Sequence edits to a minibinder against an Enterococcus DUF1617 domain-containing protein

Target sequence: MKQLTLKNKSLANIHNAVYNIPTSNQKINRGKFKLLDLILKKIKEWEADREAIFQEFGKKDDEGNYIPNGNDKYTFDNKDTKEINRQLDELLEEEATIVYGEYANRIKDIMDYLENYEGQIDGQTGQGLYELLEAYDANIEEEK

Starting binder, 64 residues: SDDDDDRYRATITITPLDDGSTELSLTREVDDDDDDDEDDEALGYLRLVQLMAKLPFFRLPEDD

Modelled complex:
């Protein structure tokens, strides 16, 4: 299957690593921004799953509103924080499957570019690209 | 440049309360001319992703 398997905990760093690599060729740019779009969709899914954890444990007032009132604010009973942290950790270690299917040629174009990129990069960007390319190579090997 | 980094800020705030609970706030702040919301949401989310990659993973305080 034409797909990438990445852990949720790595998605943001990988996204940013790809985003920060300069590209000016239209063919490569189409691959770069398609890959970024696919990763971003999985980041949004992870964020929604994280919010669902907060919503499960968040205290509500008598009218069913979360306390304090406001977007992205929650109050937790301290006896629950250990379980919340366990579920957050479990979610970070879950795998996101990025199916690129019909975009396989575009994805190959950007992966080939990244593999041969000779520009200077910092350690965090290098780690993100390494992890991405290992996942890509592992998927290609599995299909053989 | 330096000024572009200050235009969008994402903050995770964890506040222990005296009543045996803990408050979590996930705050996004923009400080310049972003009254046009349509494109700002997409750009704001991208900036949030970039900031989250630089922040350590947070944990709620546990007893002991």
């Amino acid at each position: 299957m034409k797909q990438l398997t990445l852990k949720n905990k790595s998605l943001a760093n990988i996204h940013n690593a790809v985003y920060n690599i300069p590209t000016s060729n239209q063919k490569i740019n189409r691959g770069k921004f398609k890959l970024l779009d696919l990763i971003l969709k999985k980041i949004k899914e992870w964020e929604a799953d994280r919010e669902a954890i907060f919503q499960e444990f968040g205290k509500k007032d008598d009218e069913g509103n979360y306390i304090p009132n406001g977007n992205d604010k929650y109050t937790f009973d301290n006896k629950d924080t250990k379980e919340i942290n366990r579920q957050l950790d479990e979610l970070l270690e879950e795998e996101a499957t990025i199916v690129y299917g019909e975009y396989a040629n575009r994805i190959k174009d950007i992966m080939d570019y990244l593999e041969n990129y000779e520009g200077q990069i910092d350690g965090q960007t290098g780690q993100g690209l390494y992890e991405l390319l290992e996942a890509y190579d592992a998927n290609i090997e599995e299909e053989k | 440049s330096d000024d572009d980094d200050d235009r969008y800020r994402a903050t995770i705030t964890i506040t222990p309360l005296d009543d045996g609970s803990t408050e979590l706030s996930l705050t996004r702040e923009v400080d310049d001319d972003d009254d046009d919301d349509e494109d700002d949401e997409a750009l704001g989310y991208l900036r949030l992703v970039q900031l989250m990659a630089k922040l350590p993973f947070f944990r709620l305080p546990e007893d002991d």

The site on the DUF1617 protein combined a helical surface with a short strand running from Lys73 to Asp77. The binder's second strand paired with this strand and its flanking residues, its helix lay against the target's helices, and its C-terminal loop reached target residues from Thr81 to Asp89. All structures and outcomes were computed rather than measured, with each edit's effect inferred from a model's assessment of the predicted interface.

Step 1. Valine in place of Leu26, in the binder's second strand, was predicted to impair binding. The backbone hydrogen bond to target Asp72 survived, but binder Gln50 lost its hydrogen bond and packing with target Asn16. The shorter side chain may have altered how the binder sat, although the local contacts did not explain the loss.

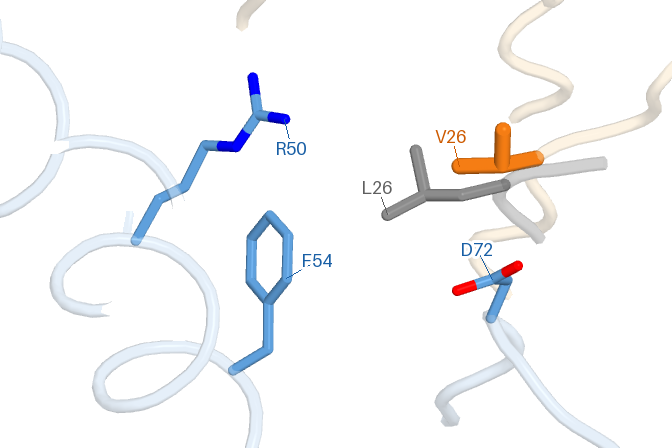
Valine in place of Leu26 near target Arg50, Phe54 and Asp72, with the old side chain gray, the new one orange and target residues blue. Here and below, any dashes link polar atoms that lie close in one sampled model; the description keeps to bonds found in a majority of the models.

Step 2. Proline in place of Leu17, in the first strand, made the design far less likely to bind, by the model. Leucine had only grazed target Thr75, yet the variant could not be placed reliably. Proline lacks a backbone amide hydrogen and may have distorted the binder's sheet.

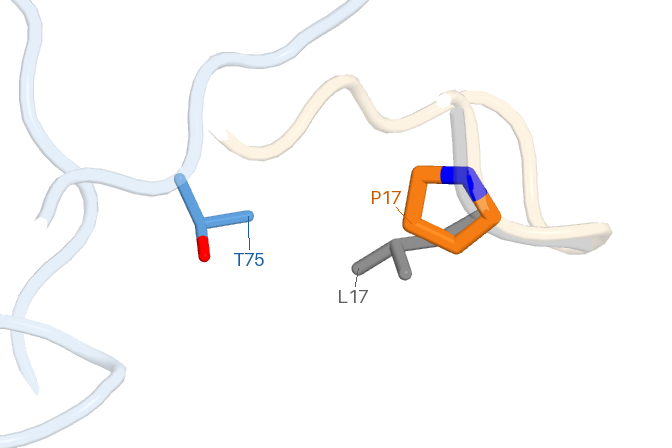
Proline in place of Leu17, with target Thr75.

Step 3. With lysine in place of Leu24, in the second strand, the modelled interaction became much weaker. Leucine had rested against target Phe54 and Phe76 while its backbone bonded to target Tyr74. Lysine left no dependable binding arrangement, plausibly because burying a charge against this hydrophobic patch was costly.

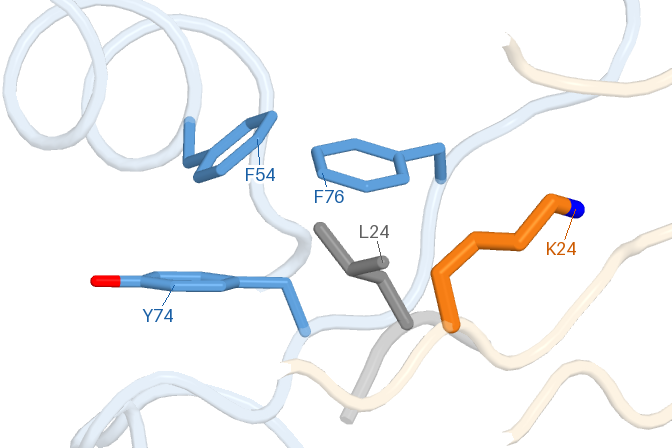
Lysine in place of Leu24, with target Phe54, Tyr74 and Phe76.

Step 4. Valine in place of Pro56, late in the helix, was predicted to improve binding, and this design became the incumbent. Proline had made no lasting target contact, whereas valine packed against target Trp46. Binder Leu55 gained a backbone hydrogen bond to target Arg50 and binder Phe58 met target Leu88, although binder Val49 left target Ile43. Both the added hydrophobic contact and a more regular helix may have contributed.

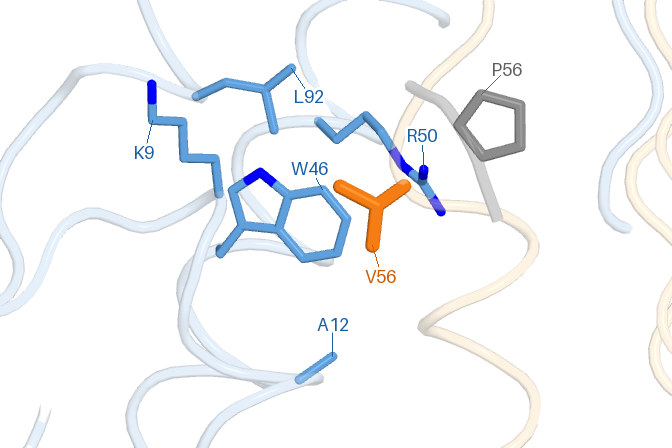
Valine in place of Pro56 near target Lys9, Trp46 and Arg50, with the old binder laid onto the new pose.

Step 5. Alanine in place of Asp36, in an acidic binder loop, left predicted binding about the same and was not kept. Neither residue engaged the target steadily.

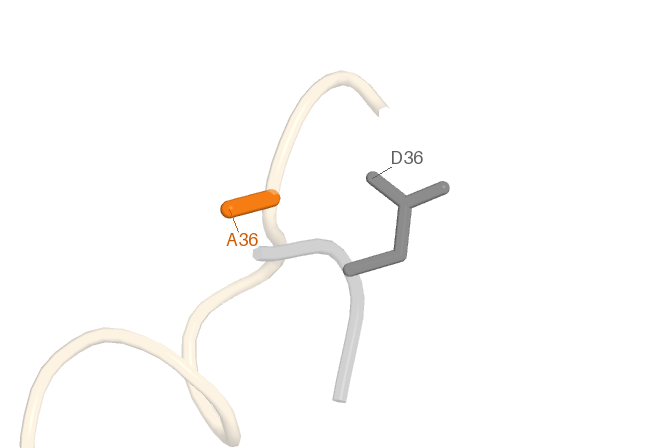
Alanine in place of Asp36, with the old binder laid onto the new pose and no target residue near enough to draw.

Step 6. Histidine in place of Pro61, in the C-terminal loop, was expected to hurt severely. Proline's backbone had hydrogen-bonded to target Thr81, while histidine merely brushed target Asn78 and Thr81. Despite some new packing elsewhere, binder Arg28 lost its salt bridge to target Glu47, and binder Tyr45 parted from target Leu40 and Lys44. Proline's rigid ring may have held the loop in a useful shape.

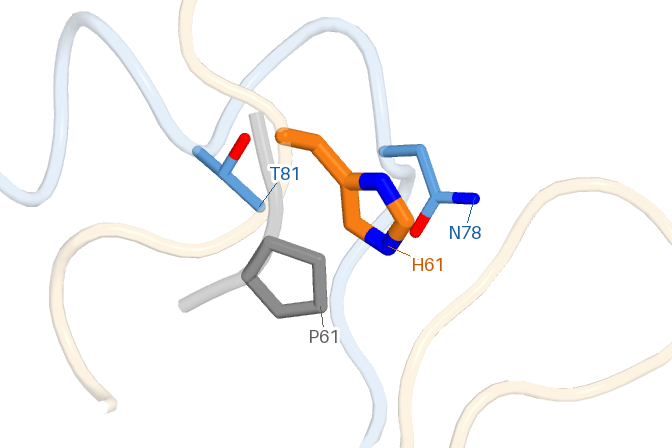
Histidine in place of Pro61, with target Asn78 and Thr81.

Step 7. Arginine in place of Tyr45, in the helix, made little difference to the modelled interaction, and the incumbent stood. Arginine kept the contact with target Leu40 and traded packing on target Lys44 for a salt bridge to target Asp37. Binder Arg28 also came near the like-charged target Arg50, so gains and losses may have cancelled.

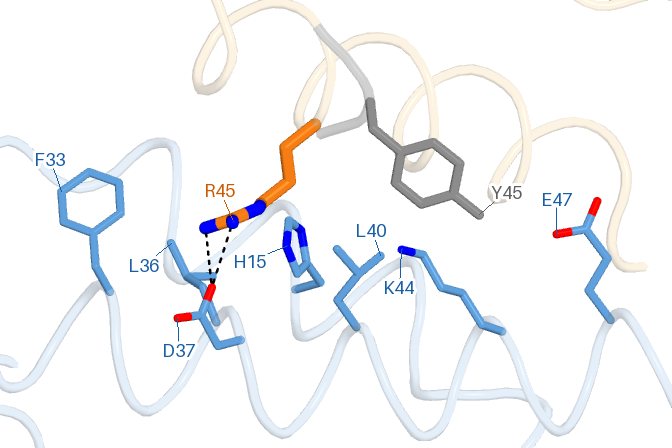
Arginine in place of Tyr45, with target residues including Asp37, Leu40 and Lys44.

Step 8. Lysine in place of Ser21, in the second strand, was expected neither to help nor to hurt and was set aside. Serine had made only glancing contacts around the target strand. The longer lysine lay against target Thr75 and Phe76, but the extra packing brought no evident benefit.

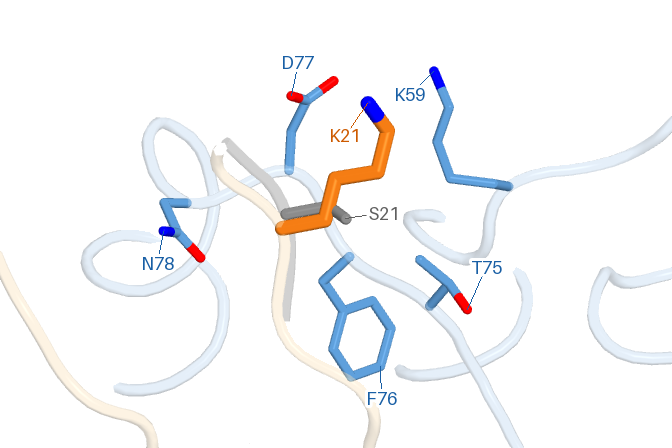
Lysine in place of Ser21, with target Lys59 and Thr75 through Asn78.

Step 9. The design with valine in place of Leu60, in the C-terminal loop, was expected to be a much weaker binder. Leucine had nestled among target Phe76, Thr81 and Ile84, with its backbone bonded to target Asn85. The variant had no reliable placement, suggesting that valine, though also hydrophobic, lacked the reach or shape to fill this pocket.

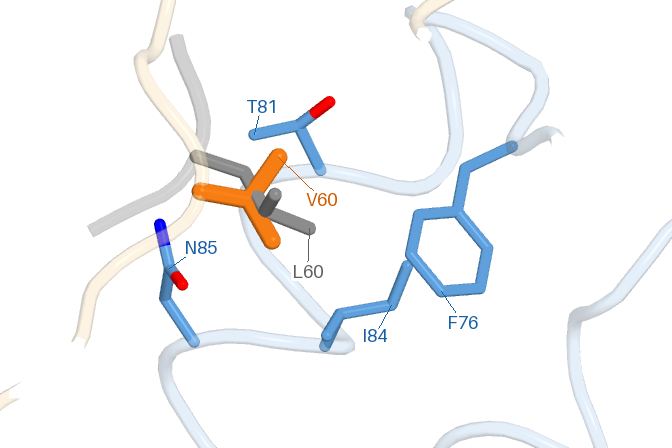
Valine in place of Leu60, with target Phe76, Thr81, Ile84 and Asn85.

Step 10. With glycine in place of Leu17, the design was about as likely to bind, by the model, and the incumbent remained. The faint contact with target Thr75 disappeared, and binder Met52 reached target Ala12. The leucine side chain thus seemed dispensable, supporting a backbone explanation for step 2.

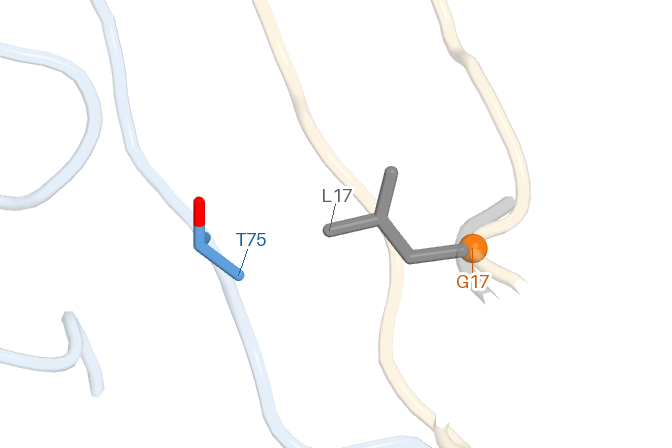
Glycine in place of Leu17, with target Thr75.

Step 11. Histidine in place of Leu60 was predicted to impair binding greatly. It touched target Thr81 but gave up leucine's contacts with target Phe76, Ile84 and Asn85. The binder shifted, bringing its Met52 against target Arg50 and Phe54 while losing its Arg28 salt bridge and Tyr45 packing. A flat, polar ring apparently suited this largely hydrophobic pocket poorly.

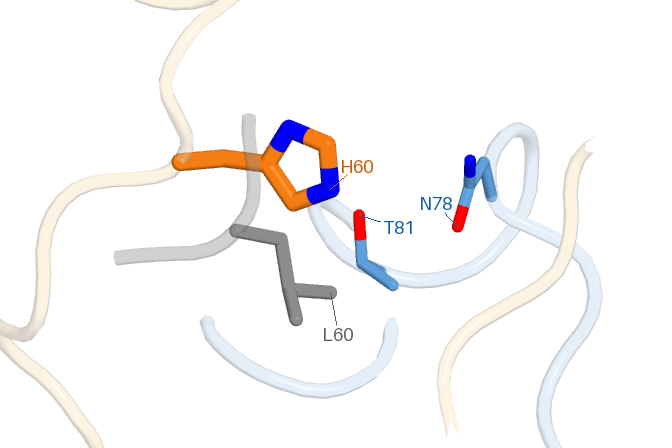
Histidine in place of Leu60 near target Asn78 and Thr81, with the old binder laid onto the new pose.

Step 12. Alanine in place of Leu24, isoleucine in place of Gln50 and glutamine in place of Leu60 together made the modelled interaction far weaker. No trustworthy complex emerged. Both leucines had packed against target Phe76, and binder Gln50 against target Asn16 and Tyr19. Loss of the leucines was a plausible cause, but the three effects could not be separated.

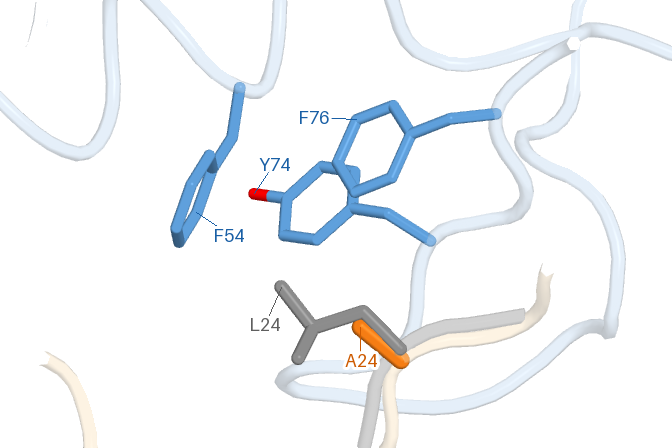
Alanine in place of Leu24, with target Phe54, Tyr74 and Phe76.

Step 13. Tyrosine in place of Leu46, phenylalanine in place of Arg47 and glutamate in place of Arg59 were jointly expected to hurt badly. The binder's position became uncertain. Its Leu46 had leaned on target Tyr19, its Arg47 had lacked a steady partner, and its Arg59 had formed a salt bridge with target Asp89. Charge repulsion at Asp89 or crowding at Tyr19 was possible, but neither was isolated.

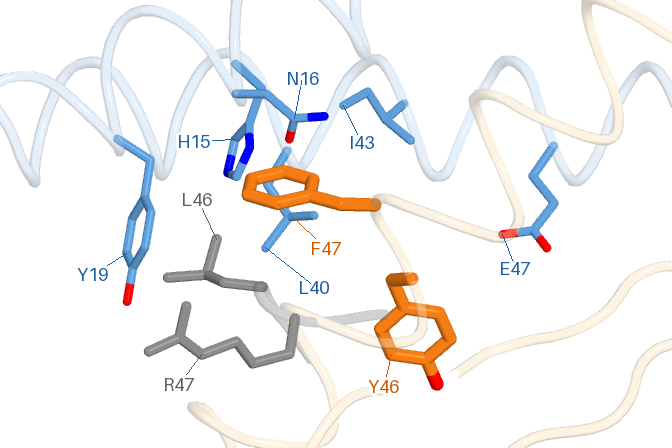
Tyrosine in place of Leu46 and phenylalanine in place of Arg47 near target His15, Asn16 and Tyr19, with the variant laid onto the earlier pose.

Step 14. Serine in place of Pro61 made binding much less likely, by the model. The backbone bond to target Thr81 vanished, and serine found no stable partner. The binder moved, its Leu26 exchanging packing on target Phe54 for target Asp72 and its Arg28 leaving target Glu47. As with histidine, a loosened loop was a reasonable explanation.

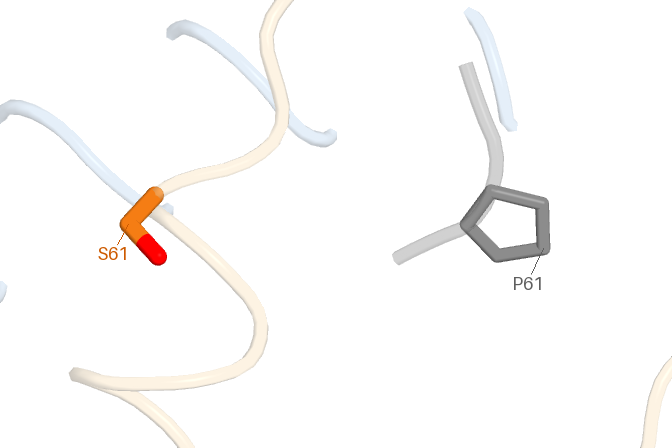
Serine in place of Pro61, with the old binder laid onto the new pose and no target residue near enough to draw.

Step 15. Methionine in place of Leu17 had no appreciable predicted effect and was not retained. Like glycine, it lost the light touch on target Thr75 at no apparent cost.

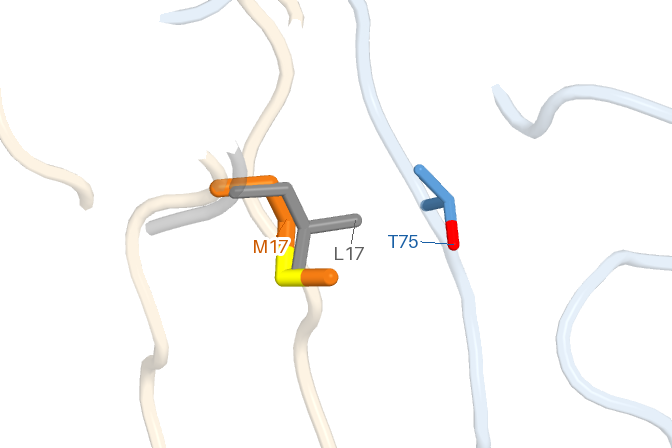
Methionine in place of Leu17, with target Thr75.

Step 16. The design with leucine in place of Arg47, in the helix, was expected to be a stronger binder and became the incumbent. Neither side chain held a target contact, so the effect was presumably indirect. Binder Ser25 gained a hydrogen bond to target Lys73, while target Asp72 gained packing from binder Leu26 and a salt bridge from binder Arg28. Binder Gln50, Leu55 and Phe57 lost contacts with target Asn16, Arg50 and Lys9, respectively. Why the interface rearranged was unclear.

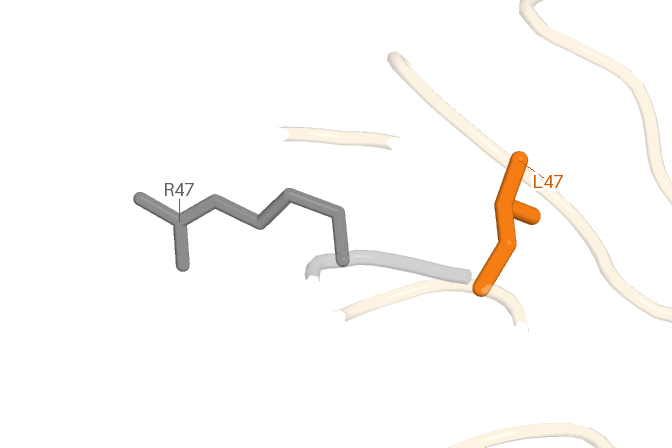
Leucine in place of Arg47, with the old binder laid onto the new pose and no target residue near enough to draw.

Step 17. Glutamate in place of Thr15, leucine in place of Glu38 and arginine in place of Tyr45 were together predicted to improve binding, and all were kept. Binder positions 15, in the first strand, and 38, in a loop, had no steady target contact before or after. Where tyrosine had packed only against target Leu40, arginine added a salt bridge to target Asp37, packing and a hydrogen bond with target His15, and a hydrogen bond to the backbone of target Leu36. Binder Ser25 lost its bond to target Lys73. Arginine's network may have helped, but it could not be credited alone, especially as that edit had been neutral on an earlier incumbent in step 7.

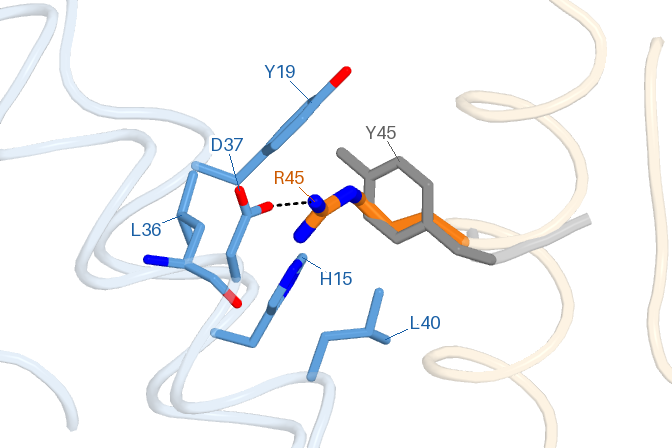
Arginine in place of Tyr45, with target His15, Tyr19, Leu36, Asp37 and Leu40.

The best design was that of step 17, carrying Glu15, Leu38, Arg45, Leu47 and Val56. Its interface was modelled with confidence, and it was expected to be a far stronger binder than the starting design.

Final binder: SDDDDDRYRATITIEPLDDGSTELSLTREVDDDDDDDLDDEALGRLLLVQLMAKLVFFRLPEDD

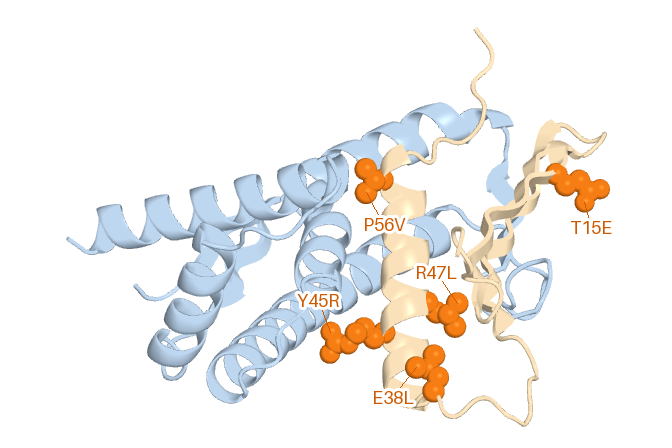
The final complex, with the target pale blue, the binder pale orange and side chains that differ from the start as orange spheres.

Overall, the predictions favored a binder strand whose backbone, at positions 20, 22, 24 and 26, paired with the target from Asn78 to Asp72. They favored leucine at binder position 24 against target Phe54 and Phe76, leucine at 60 against target Phe76 and Ile84, and proline at 61, probably to shape the loop. In the binder helix, they preferred valine at 56 against target Trp46 and, indirectly, leucine at 47. Binder arginines at 28, 45 and 59 complemented the target's acidic residues, although their individual benefit was not established. The changes to avoid were lysine at binder position 24, a shorter or polar side chain at 60, valine at 26, proline at 17 and replacement of Pro61.